Mutating a nanobody against ribosomal protein uL18

The target is large ribosomal subunit protein uL18 from Mycoplasmatota: MAKLSRNQARKAKNLKIRTKITGTAERPRLSVFRSHMNFSAQLIDDSKSITIVGITTAKKGSKEYHGNIKSAHELGLKFAKMIKEKNVSKIVFDRSGYLYHGRVKAFAEALRSEGIEF

The starting nanobody, numbered sequentially along the chain: QVQLQESGGGLVQAGGSLRLSCAASGHSVSDYTMGWFRQAPGKEREFVGAINTYFRATSYADSVKDRFTISRDNAKNTVYLEMNNLKPEDTAVYYCAAADVSLFGATGPSFYDYWGQGTQVTVSS

Here is the predicted structure of the unmutated complex.
Amino acid sequence: MAKLSRNQARKAKNLKIRTKITGTAERPRLSVFRSHMNFSAQLIDDSKSITIVGITTAKKGSKEYHGNIKSAHELGLKFAKMIKEKNVSKIVFDRSGYLYHGRVKAFAEALRSEGIEF
Amino acid sequence: QVQLQESGGGLVQAGGSLRLSCAASGHSVSDYTMGWFRQAPGKEREFVGAINTYFRATSYADSVKDRFTISRDNAKNTVYLEMNNLKPEDTAVYYCAAADVSLFGATGPSFYDYWGQGTQVTVSS
């Protein structure tokens, strides 16, 4: 019985995580990032390793606060329009590391209100 | 305000290649989503492709995918459009444009705030 090296075990674990949540061109993966000041999202086609669309509240050189539910909801409404412009209506929501409440929930509910399925 | 100047256009035979340059001044190209658009006579400006440093991503219109490549040289504050396997349908005035770095993937010209004056690309059959 061959014993995996530490590096080989880590790579196997990473591959397992990737296969749990994956996106395609027809049903892309939605990935979110939340910081104290800002909220960001990307729609990703994992089969080609590309970002289809992305949006953020962050601006270079700005210290403006966008870490609230209202900002996340407004961003979600805008992002839904961008998603629909790409002829996408169904996504896979990637919750890795975030609970479904607060800003994440507000963003997701805005997407659903615009007809995005997940 | 960022100021943009395209160069590198010209006449090329079908199947040929050209590289367009977009030199920026006033601000760094890395502060924007940098896009390429084109406009054939009697048509509206159409999206060609874009590059964004925040998302570390590029995007291309389906009609140019796998033939065109966008790259950036921060030291020269310049964005490039490398066009290969050119077709007569690629004949147009090519524009460089800049938009807020916070948006990537939007393809409408109205999302872009700053524009160059354009460079003509003509592809003969």
């Amino acid at each position: 019985m061959a014993k995996l090296s530490r590096n080989q075990a880590r790579k196997a674990k990473n591959l397992k995580i990737r296969t749990k949540i994956t996106g395609t061109a027809e049903r892309p993966r939605l990935s979110v990032f939340r910081s104290h000041m800002n909220f960001s999202a990307q729609l990703i086609d994992d089969s080609k390793s590309i970002t289809i669309v992305g949006i953020t509240t962050a601006k270079k050189g700005s210290k403006e606060y966008h870490g609230n539910i209202k900002s996340a909801h407004e961003l979600g409404l805008k992002f839904a329009k961008m998603i629909k412009e790409k002829n996408v209506s169904k996504i896979v929501f990637d919750r890795s590391g975030y609970l479904y409440h607060g800003r994440v929930k507000a963003f997701a509910e805005a997407l659903r209100s615009e007809g995005i399925e997940f | 305000q960022v100021q943009l100047q395209e160069s590198g256009g010209g006449l090329v035979q079908a199947g040929g290649s050209l590289r367009l340059s977009c030199a920026a001044s006033g601000h760094s190209v890395s502060d924007y989503t940098m896009g390429w658009f084109r406009q054939a006579p009697g048509k509206e400006r159409e999206f060609v492709g874009a590059i964004n440093t925040y998302f570390r991503a590029t995007s291309y219109a389906d009609s140019v995918k796998d033939r065109f490549t966008i790259s950036r040289d921060n030291a020269k504050n310049t964005v490039y459009l490398e066009m290969n396997n050119l077709k007569p349908e690629d004949t147009a005035v090519y524009y460089c444009a800049a938009a807020d770095v916070s948006l990537f993937g939007a393809t409408g010209p109205s999302f872009y705030d700053y524009w160059g004056q354009g460079t003509q690309v003509t592809v003969s059959s």

All structures and binding effects here were computed, and none was observed experimentally.

Round 1. F104->Q was predicted to be unfavorable for binding. In the binder's CDR3, F104 had rested against target T51 and made a backbone-to-backbone hydrogen bond with G54, on a strand of the target. With glutamine, no reliable binding pose emerged. The spot probably suited a hydrophobic side chain better than a flexible, polar one.

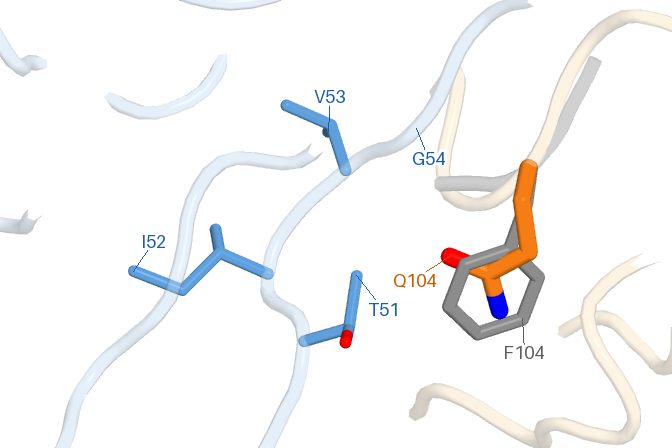
F104->Q beside target T51 to G54, with the old side chain gray, the new one orange and target residues blue. These views use one predicted model apiece and draw its polar contacts as dashes; a bond that most other predictions lack is treated as absent in the text.

Round 2. With S102->T/F104->L in CDR3, the binder outperformed the parent sequence in the prediction. T102 kept serine's backbone pairing and packing with target T56 and added a hydrogen bond to the A58 backbone. L104 preserved the T51 contact and the G54 backbone bond while also packing against G54. Threonine's preference for extended backbones may have helped, but neither mutation was tested alone. Both were carried forward.

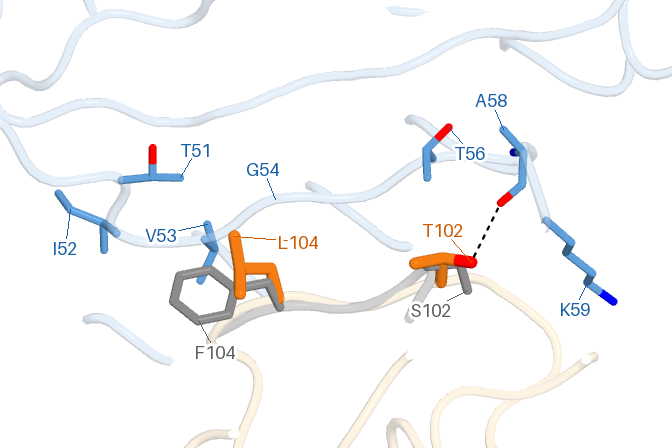
S102->T/F104->L with target T51 to G54, T56, A58 and K59.

Round 3. With T107->S, predicted binding weakened sharply. This CDR3 threonine had hydrogen bonded to E85, on a target helix, through both backbone and side chain. Serine kept only the backbone bond, and contacts with target T56, K59 and K60 were lost elsewhere. Threonine's methyl group may have helped steady the loop.

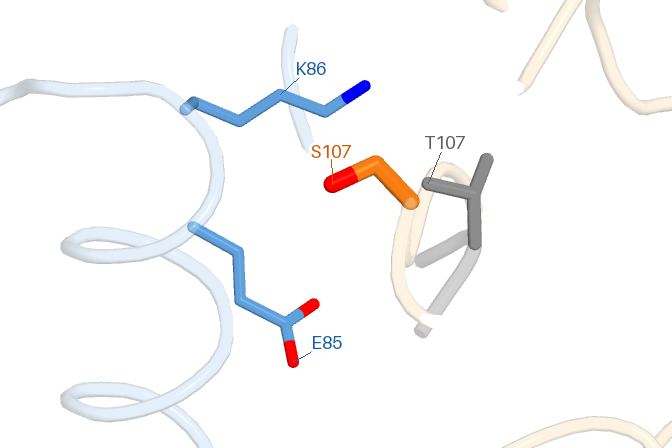
T107->S near target E85 and K86.

Round 4. The T53->S variant was a stronger predicted binder than the parent sequence and replaced it. This CDR2 residue lay against K60, in a target loop, both before and after losing its methyl group, so the contacts did not explain the gain.

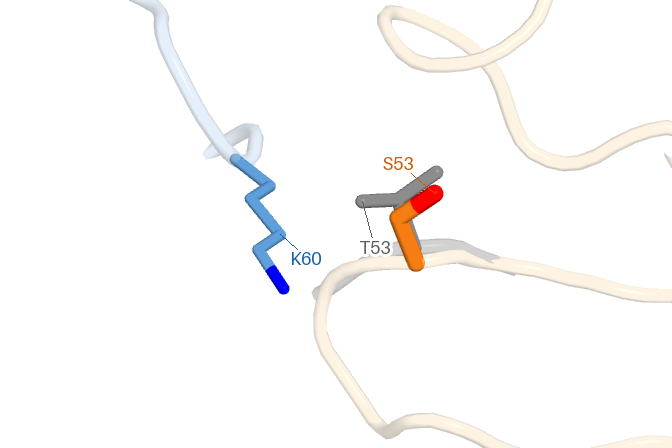
T53->S beside target K60.

Round 5. Introducing F111->D brought a steep decline in predicted binding. The CDR3 phenylalanine had lain across target K78, K81 and M82, where methionine and the lysines' carbon chains offered a greasy surface. The aspartate variant could not be placed with confidence. Despite the lysines, a negative charge may have been unwelcome so near target E85.

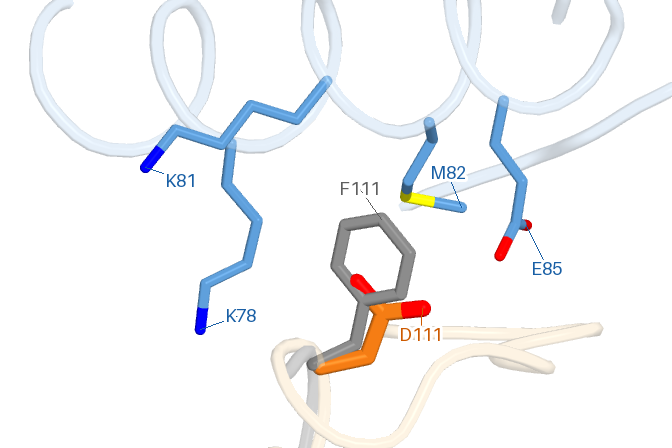
F111->D laid onto the earlier design's pose, with target K78, K81, M82 and E85.

Round 6. Y54->F/L103->I was computed to be strongly unfavorable. In CDR2, Y54 had covered target T56, A58 and K59, and phenylalanine retained only T56 and A58. In CDR3, I103 touched target I55 and M82 just as leucine had. Elsewhere, binder D31 gained a salt bridge with K60, but D100 lost its backbone bond to K59 and S53 left K60. This round alone could not assign the damage to either mutation.

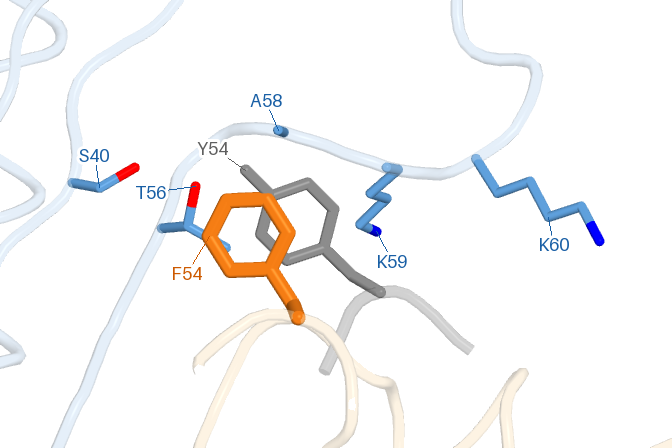
Y54->F with target S40, T56, A58, K59 and K60.

Round 7. With S30->Q/L104->Y, the modelled binder performed much like the parent sequence, which was retained. In CDR1, S30 had only grazed target K60, and glutamine found no lasting partner. Y104 kept the G54 backbone bond and lay against target T51 and V53. Position 104 apparently accepted an aromatic ring as well as leucine, provided the two mutations were not cancelling out.

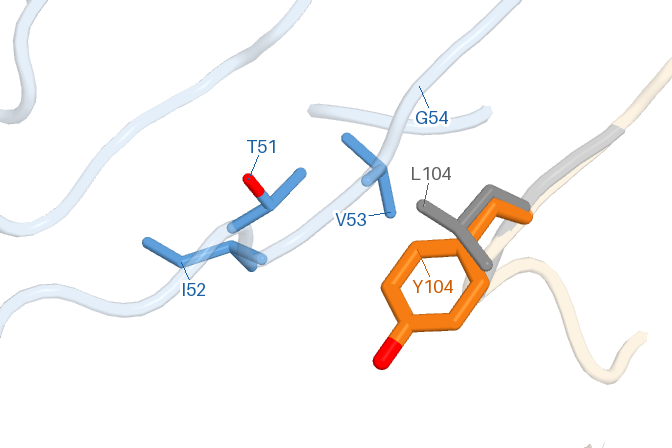
L104->Y along target T51, I52, V53 and G54.

Round 8. With G105->L, predicted binding fell steeply. The CDR3 glycine had hydrogen bonded through its backbone to target K86, and the leucine variant gave no dependable pose. Glycine fits tight spaces and adopts backbone angles that other residues resist, and either property could have mattered.

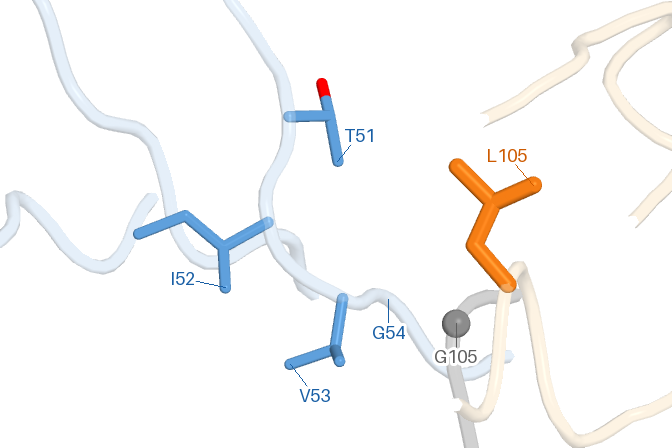
G105->L next to target T51 to G54.

Round 9. The L104->E/G105->W variant was a much weaker predicted binder than the parent sequence. E104 held on to target G54 but lost T51, while W105 kept the K86 backbone bond and added packing against target V53. A charge at a hydrophobic position and the loss of glycine were both plausible causes, and the pair did not separate them.

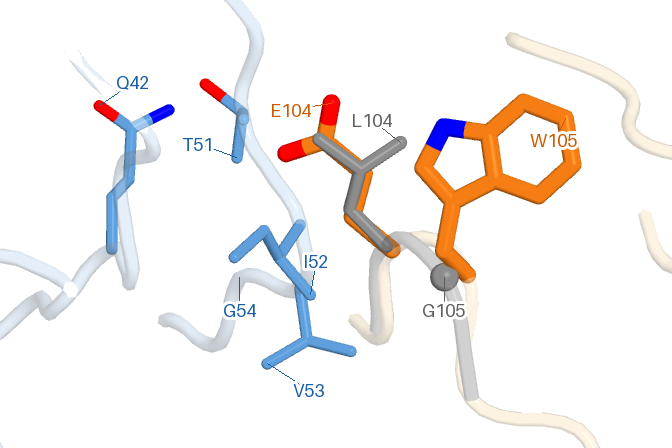
L104->E/G105->W with target Q42 and T51 to G54.

Round 10. Introducing R56->P gave a decline in predicted binding. The CDR2 arginine had sat close to target K60, a pairing of like charges, and proline made no consistent target contact. Removing that repulsion should have helped, so the contacts did not account for the result. Proline may have distorted the loop just after binder Y54 and F55.

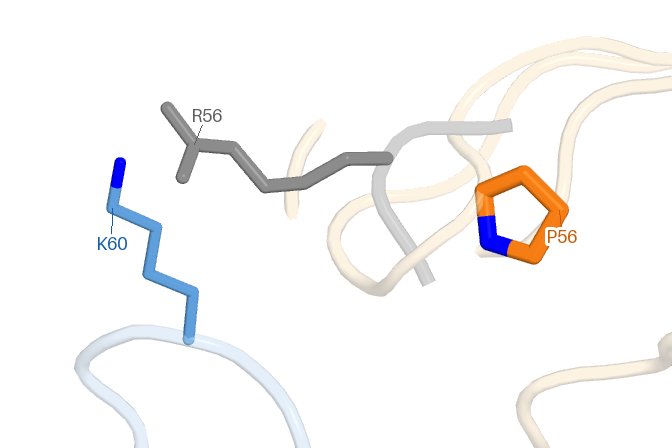
R56->P near target K60.

Round 11. G105->P was highly unfavorable in the prediction. Where glycine had bonded to target K86, proline left the complex without a trustworthy pose. Its ring restricts the backbone and removes the amide hydrogen, which probably suited this stretch of CDR3 poorly.

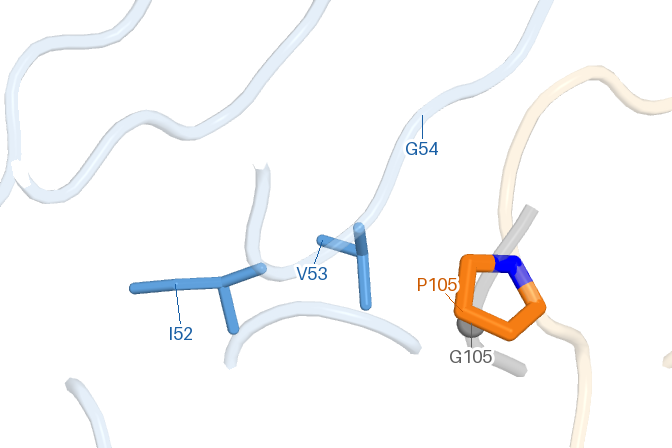
G105->P laid onto the earlier design's pose, beside target I52, V53 and G54.

Round 12. With G105->T, the binder was predicted to underperform the parent sequence by a wide margin. Threonine kept the backbone bond to target K86 and even added a hydrogen bond to the I52 backbone, so the contacts offered no explanation. With leucine, proline and threonine each costly alone, the likeliest reading was that the loop needed glycine's small size or conformational freedom.

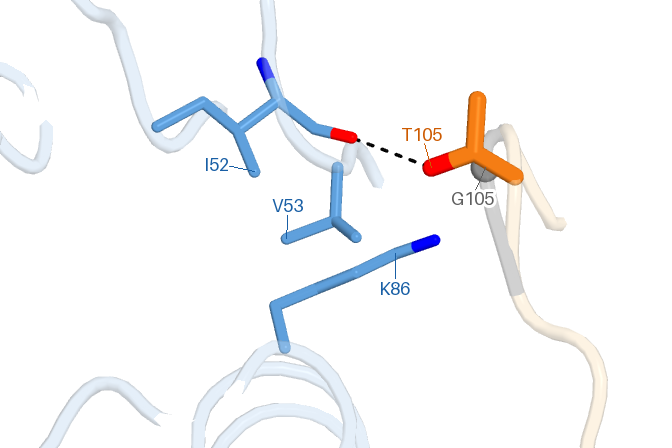
G105->T with target I52, V53 and K86.

Round 13. With Y54->I/T107->S, computed binding weakened greatly. I54 kept tyrosine's contacts with target T56, A58 and K59 and also reached K60. This time S107 bonded to E85 through both backbone and side chain, so a missing bond could not be the whole story at 107. Since T107->S had been very costly alone, the result said little about isoleucine at 54.

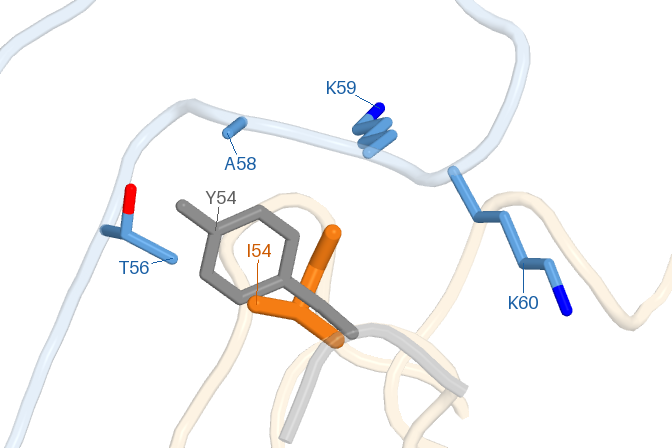
Y54->I with target T56, A58, K59 and K60.

Round 14. The D31->S variant was predicted to bind more strongly than the parent sequence and took its place. In CDR1, D31 had formed a salt bridge with target K60 in the starting design, but by now it only brushed K59 and K60. Serine hydrogen bonded to the K60 backbone. A small hydroxyl with a definite partner probably served better than a loosely paired charge.

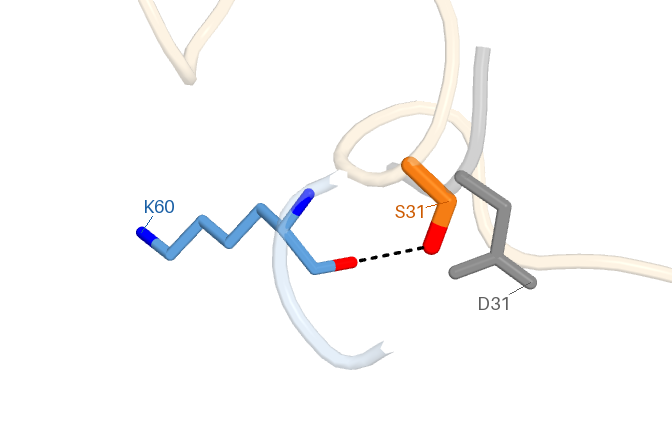
D31->S beside target K60.

Round 15. Introducing A106->L produced a large drop in predicted binding. The CDR3 alanine had nestled against target M82. Leucine lost that contact and made a backbone bond to K86, while binder G105 lost its own bond to that lysine. This suggested that the bulkier side chain did not fit and had shifted the loop.

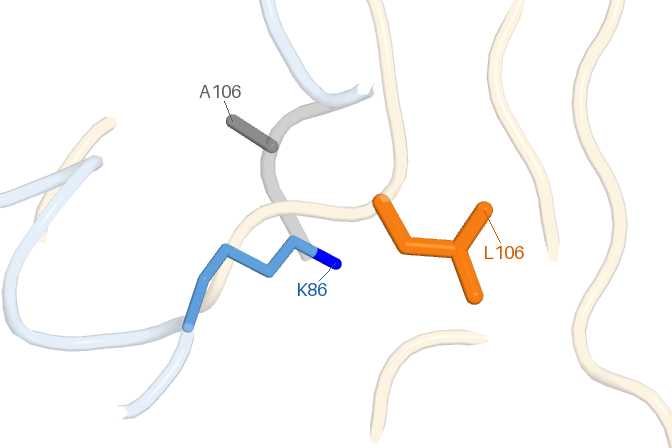
A106->L near target K86, with the old binder laid onto the new pose.

Round 16. F111->N was neutral for predicted binding and was not kept. Asparagine gave up phenylalanine's packing on target K78, K81, M82 and E85, but hydrogen bonded to E85, as did binder S110. Binder Y54 also gained contact with K59. The new interactions seemingly offset the lost packing. In hindsight, round 5 pointed more to aspartate's charge than to the missing ring, since asparagine is similar in size but uncharged.

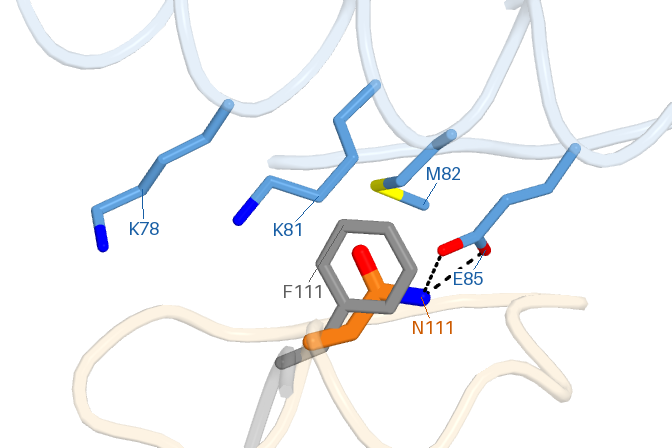
F111->N with target K78, K81, M82 and E85.

Round 17. With L103->I alone, the binder outperformed the parent sequence in the prediction, and the mutation was kept. Both residues packed against target I55 and M82, so the contacts did not show why. Isoleucine's branching near the backbone may have favored an extended CDR3. This made Y54->F the likelier culprit in round 6, although the parent sequence had since acquired S31.

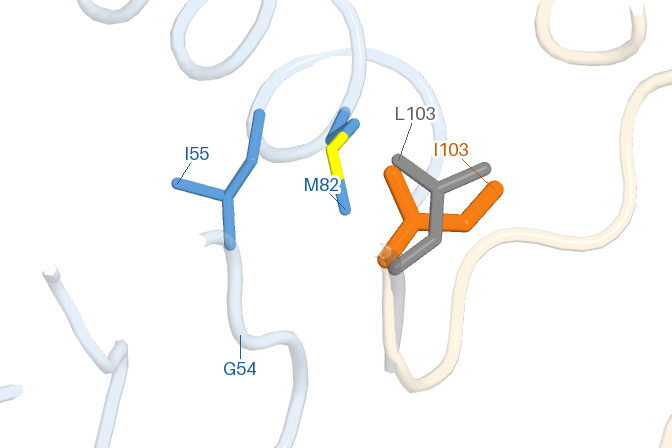
L103->I with target G54, I55 and M82.

The best design overall carried D31->S/T53->S/S102->T/L103->I/F104->L. It had a confidently modelled interface and was predicted to bind far better than the start: QVQLQESGGGLVQAGGSLRLSCAASGHSVSSYTMGWFRQAPGKEREFVGAINSYFRATSYADSVKDRFTISRDNAKNTVYLEMNNLKPEDTAVYYCAAADVTILGATGPSFYDYWGQGTQVTVSS

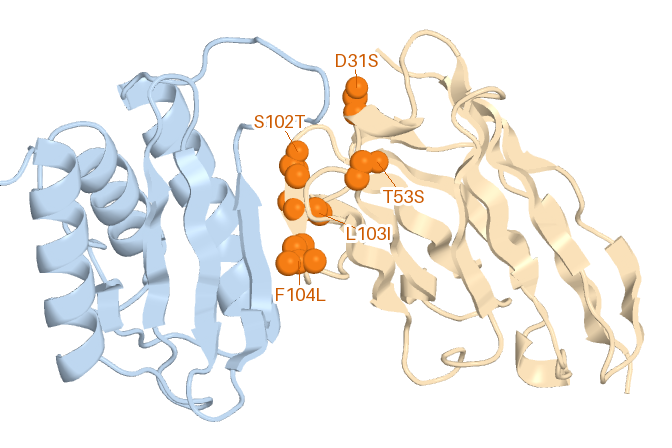
The final complex, with the target pale blue, the binder pale orange and side chains that differ from the start as orange spheres.

So what does this target want? The predictions favor a CDR3 that pairs its backbone with the target strand at G54 and T56 while reaching across to the helix. On the binder, that means threonine at 102, isoleucine at 103 against target I55 and M82, and a largely hydrophobic residue at 104, such as leucine. Next come glycine at 105, bonded to target K86, a small alanine at 106 against M82, and threonine at 107, bonded to E85. Binder position 111 can either pack on the helix with phenylalanine or hydrogen bond to E85 with asparagine.

Around the target's A58 to K60 loop, the predictions favor serines at binder positions 31 and 53 and, less certainly, tyrosine at 54. Binder D100, paired with target K59, and F55, lying on the strand, also carry the modelled interface, though neither was mutated. The predictions argue against replacing G105 or enlarging A106, and against glutamine at 104, serine at 107, aspartate at 111 and proline at 56.